Researcher: The target is a PRD domain-containing protein from Bacillales: MDETLQERLEILEASHQISPEIRAHVTRFVEGFERTHAVVLGEANAGAFVTHFAIACARLQQGKPVEECPESIAELARRYPELREQASRMFDGIAENATEAEVGFLTMYLCLLLGKES

The starting nanobody, numbered sequentially along its chain, is: QVQLQESGGGLVQPGGSLRLSCAASGFTLDRFWMSWVRQAPGEGREWVSDISGIGGVTFYADSVKGRFTIARDNVKNTLYLLMDSLKSDDTAVYYCARVDFSDSFGILGTRHWGQGTQVTVSS

Predicted structure:
């Protein structure tokens, strides 16, 4: 991941919005995605994603998951069940009891990461 | 200017095969999420298959899974739909589309439709 994306995660940790363990977990996912797809992720294509993912992990650890998502996001999860399953597993090892809404929002972000960003 | 042109349709017997092509101009196809959709007479548009921009990840509607294959050729800037084991229910006009998830997540395939290519499966 590029320096701007690393700085984003540093700011979230330094402001106590995420733990060092959550930062490490998100970093491992990003680096794995980069290796799998031979890409470099940065602020422009992944800034919103890493913030959402990191904060979602923190919400789940506090027992405060998002409970609802727009129907359009639920539809993405139904159309792309392989991505929904990947999104569900992204919490493995860091958080439990993800709602369908939390999984749905991550599914949307996986679609964005796999699509071209302008 | 973004353009998509579908070709390769035709009349084929049940169980037959066809390869559809979608030539892209005005953009580099391998960097975008691309889709095939179809429309049978008197029906709404039905999603068929997608390929992601990053990673080339493929997705299929249940009705075509195992029979159709989406692929792209980056040198020719062309998207393909390889159709095997065709059935009468596959008769439709087939369209390719460029998808941009950042604009609308509830509606896919509204961007840069070409004229389509007719596939007719009849005995």
């Amino acid at each position: 991941m590029d320096e701007t994306l690393q700085e984003r995660l540093e700011i979230l940790e330094a402001s106590h919005q995420i733990s060092p363990e959550i930062r490490a977990h998100v970093t491992r996912f990003v680096e794995g995605f980069e290796r799998t797809h031979a890409v470099v992720l940065g602020e422009a294509n992944a800034g919103a994603f890493v913030t959402h993912f990191a904060i979602a992990c923190a919400r789940l650890q506090q027992g405060k998951p998002v409970e609802e998502c727009p129907e359009s996001i639920a539809e993405l999860a139904r159309r792309y069940p392989e991505l929904r399953e990947q999104a569900s597993r992204m919490f493995d090892g860091i958080a439990e009891n993800a709602t369908e809404a939390e999984v749905g929002f991550l599914t949307m972000y996986l679609c964005l990461l796999l699509g071209k960003e302008s | 200017q973004v353009q998509l042109q579908e070709s390769g349709g035709g009349l084929v017997q049940p169980g037959g095969s066809l390869r559809l092509s979608c030539a892209a101009s005005g953009f580099t196809l391998d960097r975008f999420w691309m889709s095939w959709v179809r429309q049978a007479p008197g029906e709404g548009r039905e999603w068929v298959s997608d390929i992601s921009g990053i990673g080339g990840v493929t997705f299929y509607a249940d009705s075509v899974k195992g029979r159709f294959t989406i692929a792209r050729d980056n040198v020719k800037n062309t998207l393909y739909l390889l159709m095997d084991s065709l059935k009468s229910d596959d008769t439709a006009v087939y369209y390719c589309a460029r998808v941009d998830f950042s604009d609308s997540f509830g509606i896919l395939g509204t961007r840069h439709w070409g004229q389509g290519t007719q596939v007719t499966v009849s005995s």

Modeller: All structures and binding outcomes here are predictions from modelled complexes, not measurements.

Researcher: Can the variant with I to P at position 107 out-bind the starting design?

Modeller: Yes, it is predicted to, and it becomes the running best. In CDR3, I107 has no stable contact, whereas proline rests against the target's helical residues S72 and L76. Binder I54 also gains contact with target K116. Proline restricts the backbone, so it may hold the loop in a shape that fits the helix.

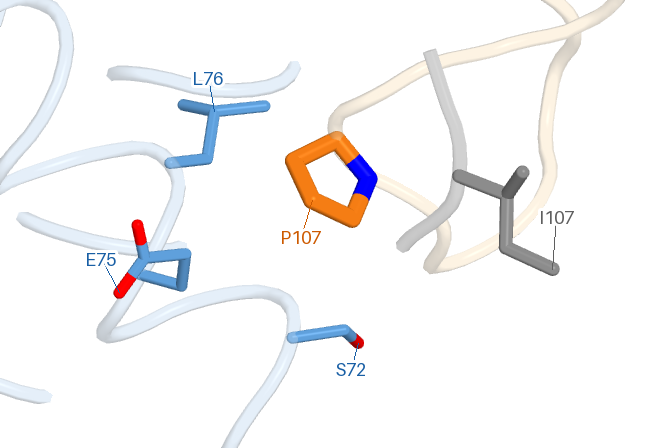
I to P at position 107 near target S72, E75 and L76, with the old binder overlaid on the new pose, the old side chain gray, the new orange and target residues blue. Only one of the repeated predictions is pictured each time, with dashes for its possible hydrogen bonds; the text follows the consensus of the predictions, so the two can differ.

Researcher: Should G to H at position 53 be considered a downgrade from the running best?

Modeller: Yes, a large predicted downgrade. The backbone of G53, in CDR2, hydrogen-bonds to the backbone of target L114. With histidine, the binder cannot be placed reliably. Such a close approach probably leaves little room for a side chain.

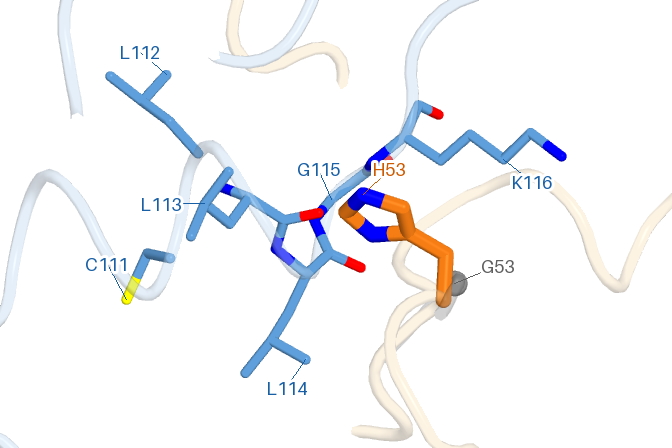
G to H at position 53, overlaid on the earlier pose beside target C111 through K116.

Researcher: Would W to A at position 33 likely compromise the binder's hold?

Modeller: Yes, the modelled hold suffers badly. W33, in CDR1, lies against target Y80, C111 and L114, while the alanine variant has no dependable pose. A methyl group presumably cannot cover the largely nonpolar patch that the indole ring spans.

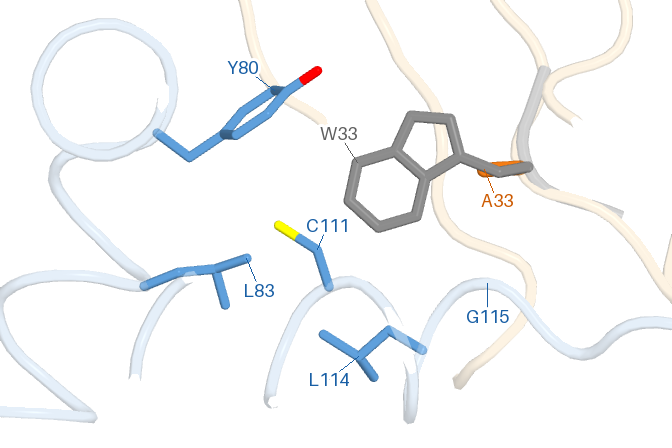
W to A at position 33, overlaid on the earlier pose with target Y80, L83, C111, L114 and G115.

Researcher: True or false: R to D at position 31 changes binding very little.

Modeller: False; predicted binding deteriorates sharply. R31, in CDR1, sits near the similarly positive target K116, so an acid might seem a better partner. Yet aspartate yields no trustworthy complex, a result the contacts do not explain.

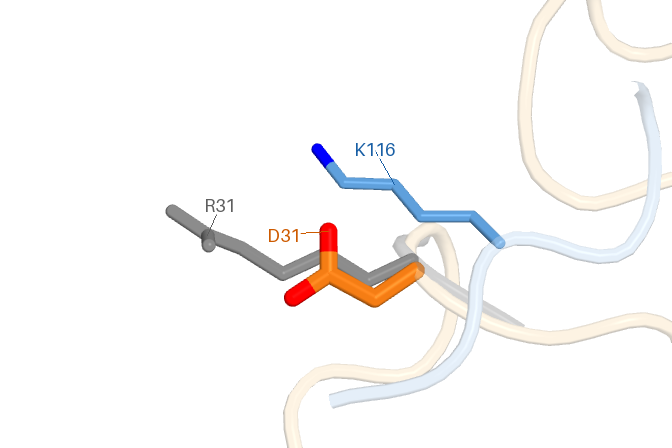
R to D at position 31, overlaid on the earlier pose near target K116.

Researcher: Can S to V at position 52 beat the running best?

Modeller: No, it is predicted to fall far short. S52, in CDR2, touches target L114, and valine leaves the binder's placement uncertain. Although valine is a natural partner for leucine, its branched shape may crowd this part of the loop.

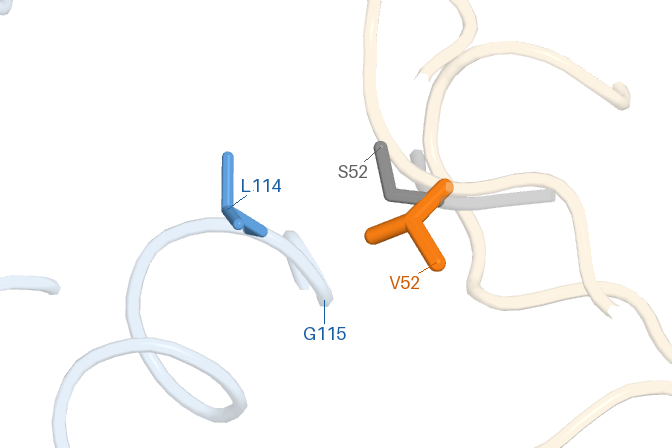
S to V at position 52, overlaid on the earlier pose with target L114 and G115.

Researcher: Is R to E at position 31 a downgrade?

Modeller: Yes, a steep one in the predictions. Glutamate removes the like-charge pairing with target K116 and reaches farther than aspartate, but it too gives no reliable pose. Perhaps this stretch of CDR1 tolerates negative charge poorly, or arginine helps in a way its contacts do not show.

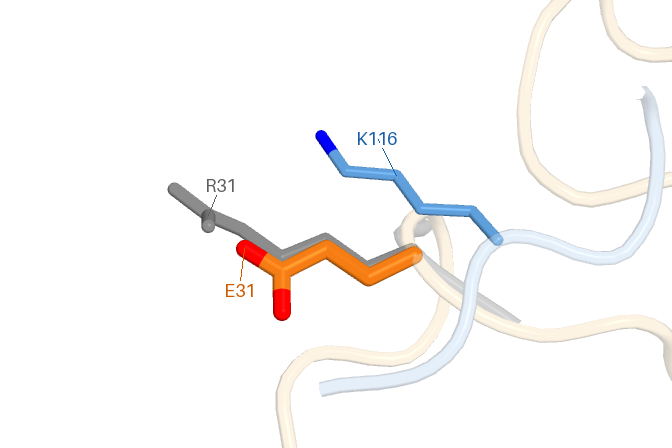
R to E at position 31, overlaid on the earlier pose near target K116.

Researcher: Would D to N at position 50 loosen the hold on the target?

Modeller: Yes, it is expected to loosen greatly. D50, in CDR2, touches target Y80 and hydrogen-bonds to it. Asparagine is nearly the same size, yet no convincing complex emerges. The charged carboxylate may be a better acceptor for the tyrosine hydroxyl than a neutral amide.

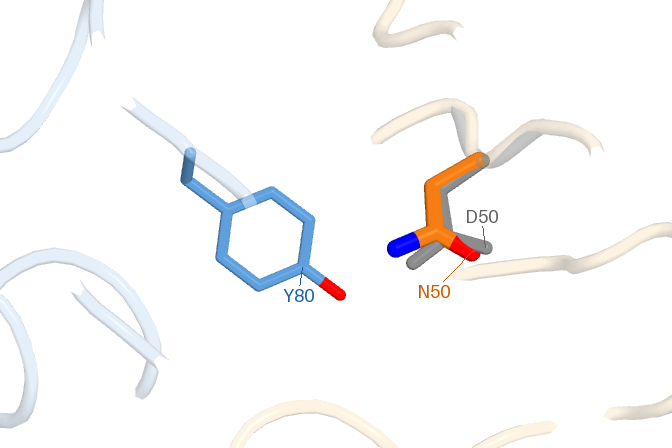
D to N at position 50, overlaid on the earlier pose beside target Y80.

Researcher: True or false: I to M at position 54 makes little difference.

Modeller: False; computed binding is far worse. In CDR2, I54 nestles among target F33, H37, V39, L114 and K116, and shares a backbone hydrogen bond with L114. The methionine variant finds no clear placement. Both residues are hydrophobic, so isoleucine's compact, branched shape probably matters.

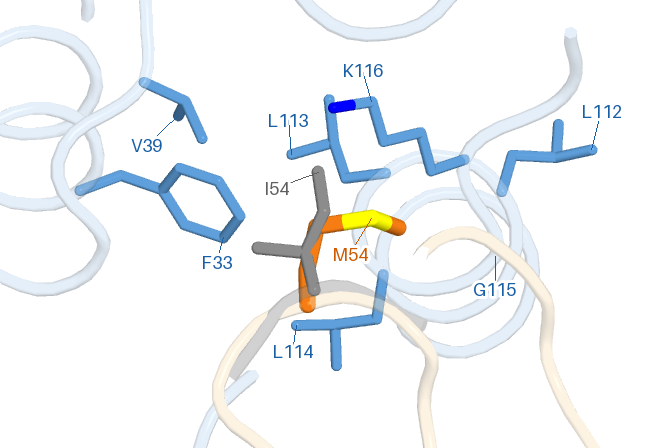
I to M at position 54, overlaid on the earlier pose with target F33, V39 and L112 through K116.

Researcher: Can the variant with W to Q at position 33 out-bind the running best?

Modeller: No, its predicted binding trails far behind. Tryptophan's packing against target Y80, C111 and L114 gives way to an uncertain pose. Glutamine is longer than alanine, but its polar amide seems a poor substitute for a broad ring.

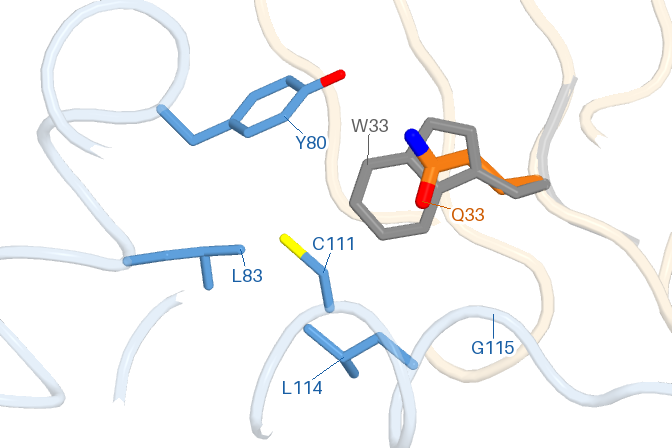
W to Q at position 33, overlaid on the earlier pose with target Y80, L83, C111, L114 and G115.

Researcher: Does F to Y at position 105 count as a downgrade?

Modeller: No, it is modelled as essentially a lateral move, and it is not kept. F105, in CDR3, only grazes target S72, and tyrosine makes no lasting contact. Elsewhere, binder I54 picks up target E117, while binder S52 loses target L114. The added hydroxyl apparently has little to engage at this edge.

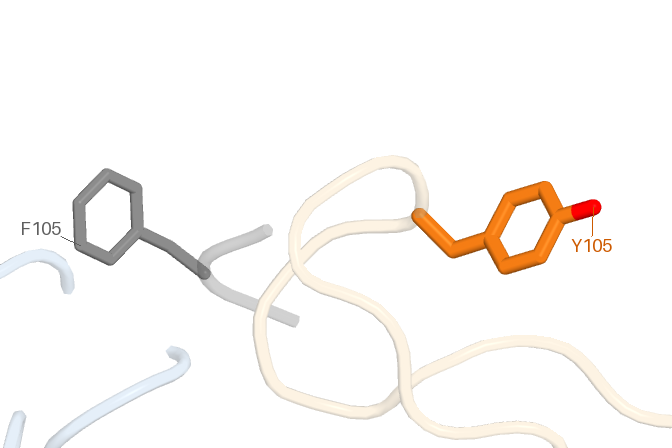
F to Y at position 105, with the old binder overlaid on the new pose and no target residue close enough to draw.

Researcher: Would S to G at position 104 compromise the hold?

Modeller: Unlikely; the predicted hold stays about the same, so serine remains. S104, also in CDR3, brushes target M108, while glycine has no consistent partner. Binder F59 gains contact with target E82, and the binder's framework W47 loses contact with target Y80. The serine side chain seems to contribute little.

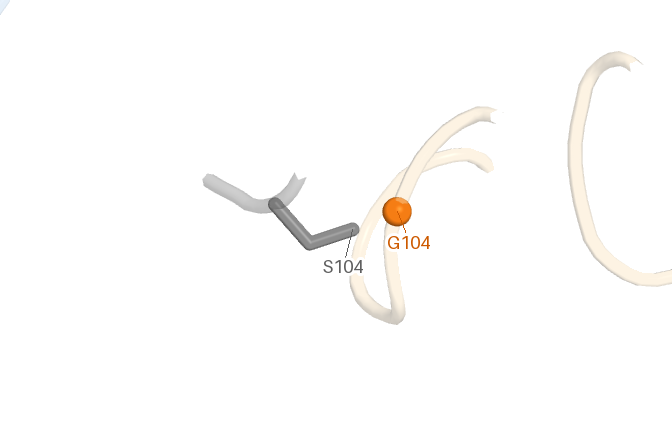
S to G at position 104, with no target residue close enough to draw.

Researcher: True or false: W to T at position 33 leaves binding much as it is.

Modeller: False; modelled binding drops steeply. With threonine in place of the ring that meets target Y80, C111 and L114, there is no credible pose. Like alanine and glutamine, it probably offers too little nonpolar surface.

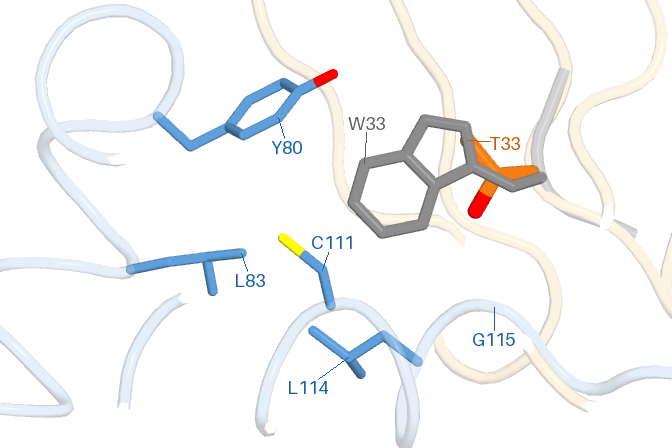
W to T at position 33, overlaid on the earlier pose with target Y80, L83, C111, L114 and G115.

Researcher: Can D to S at position 30 outdo the running best?

Modeller: Yes, by a wide predicted margin, and S30 joins P107 in the running best. Neither residue at this CDR1 position holds a contact with the target, so the gains appear next door. Binder R31 forms a backbone-to-backbone hydrogen bond with target E117, binder W33 forms another with target G115, and binder F32 settles against target K116. Serine may let the loop line up with the target's tail. Removing a negative charge may also help, which would fit the results at position 31.

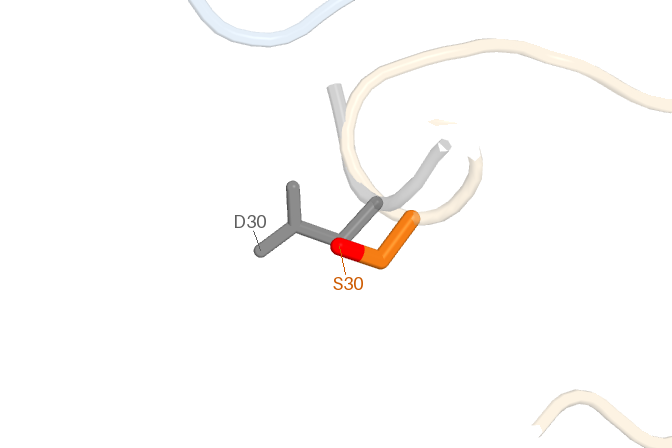
D to S at position 30, with no target residue close enough to draw.

Researcher: Should W to F at position 33 be considered a downgrade from this running best?

Modeller: Yes, a large predicted downgrade. Phenylalanine still touches target Y80, C111, L114 and G115, but the backbone bond to G115 disappears. Binder R31 loses its bond and packing with target E117, and binder F32 leaves target K116, although binder L108 gains target E75. The larger indole may be needed to keep CDR1 aligned, since an aromatic ring alone does not suffice.

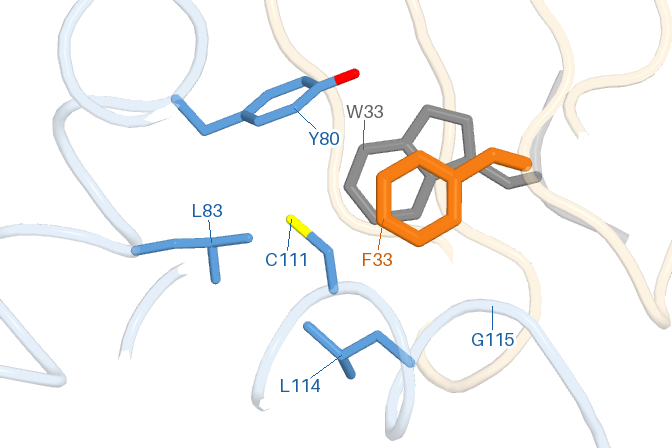
W to F at position 33, with target Y80, L83, C111, L114 and G115.

Researcher: Would I to T at position 54 weaken the binder's grip?

Modeller: Yes, severely, according to the prediction. Binder I54 now contacts target H37, L114, K116 and E117 and retains its backbone bond to L114. Threonine gives no well-defined complex. It is branched like isoleucine but smaller and polar, so together with methionine it suggests that both shape and hydrophobicity count.

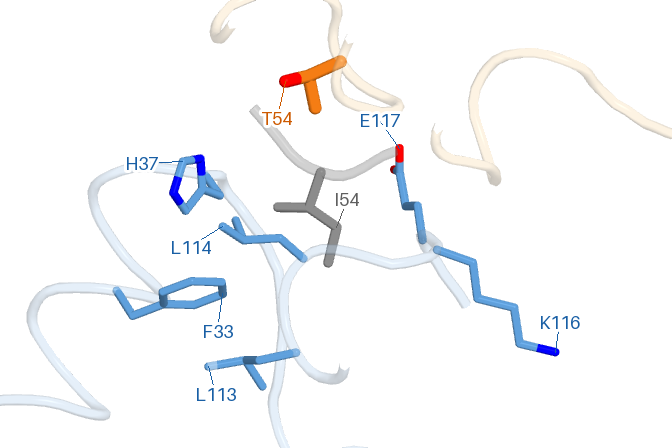
I to T at position 54, overlaid on the earlier pose with target F33, H37, L113, L114, K116 and E117.

Researcher: True or false: G to T at position 53 hardly changes binding.

Modeller: False; binding is predicted to deteriorate greatly. Glycine makes its backbone bond with target L114, whereas threonine, like histidine, leaves the pose in doubt. Either mutation may crowd the target or disfavor a backbone shape that glycine adopts easily.

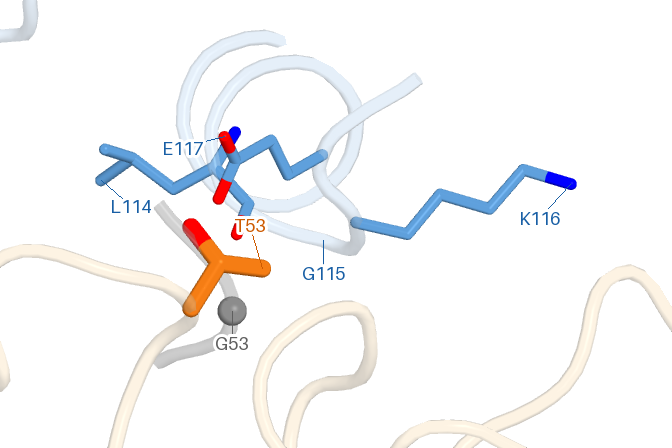
G to T at position 53, overlaid on the earlier pose with target L114 through E117.

Researcher: Which variant is best overall?

Modeller: The one combining I to P at position 107 with D to S at position 30, which is predicted to bind far better than the start and has a confidently modelled interface. Its sequence is: QVQLQESGGGLVQPGGSLRLSCAASGFTLSRFWMSWVRQAPGEGREWVSDISGIGGVTFYADSVKGRFTIARDNVKNTLYLLMDSLKSDDTAVYYCARVDFSDSFGPLGTRHWGQGTQVTVSS

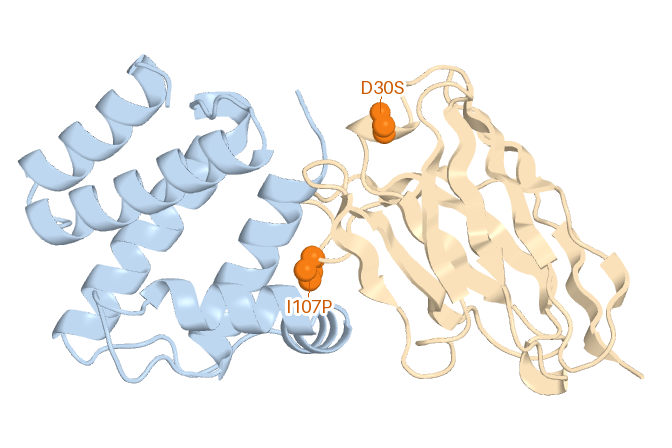
The whole final complex, with the target pale blue, the binder pale orange and the side chains that differ from the start as orange spheres.

Researcher: What does this target want from a binder?

Modeller: The predictions favor packing around target Y80, C111 and L114, together with backbone hydrogen bonds to target L114, G115 and E117. On the binder, that means tryptophan's broad ring at 33, aspartate at 50 to bond with target Y80, a small serine at 52, glycine at 53 and branched, hydrophobic isoleucine at 54. They also favor neutral serine at 30, arginine at 31 and proline at 107, which in the final complex meets target S72, I73 and M108.

Binder F32, W47, F59, F101 and L108 add packing, though no variant tests them, while positions 104 and 105 tolerate the modest changes tried. The predictions argue against acids at 30 or 31, smaller residues at 33, asparagine at 50, extra bulk at 52 or 53, and even seemingly mild replacements at 54.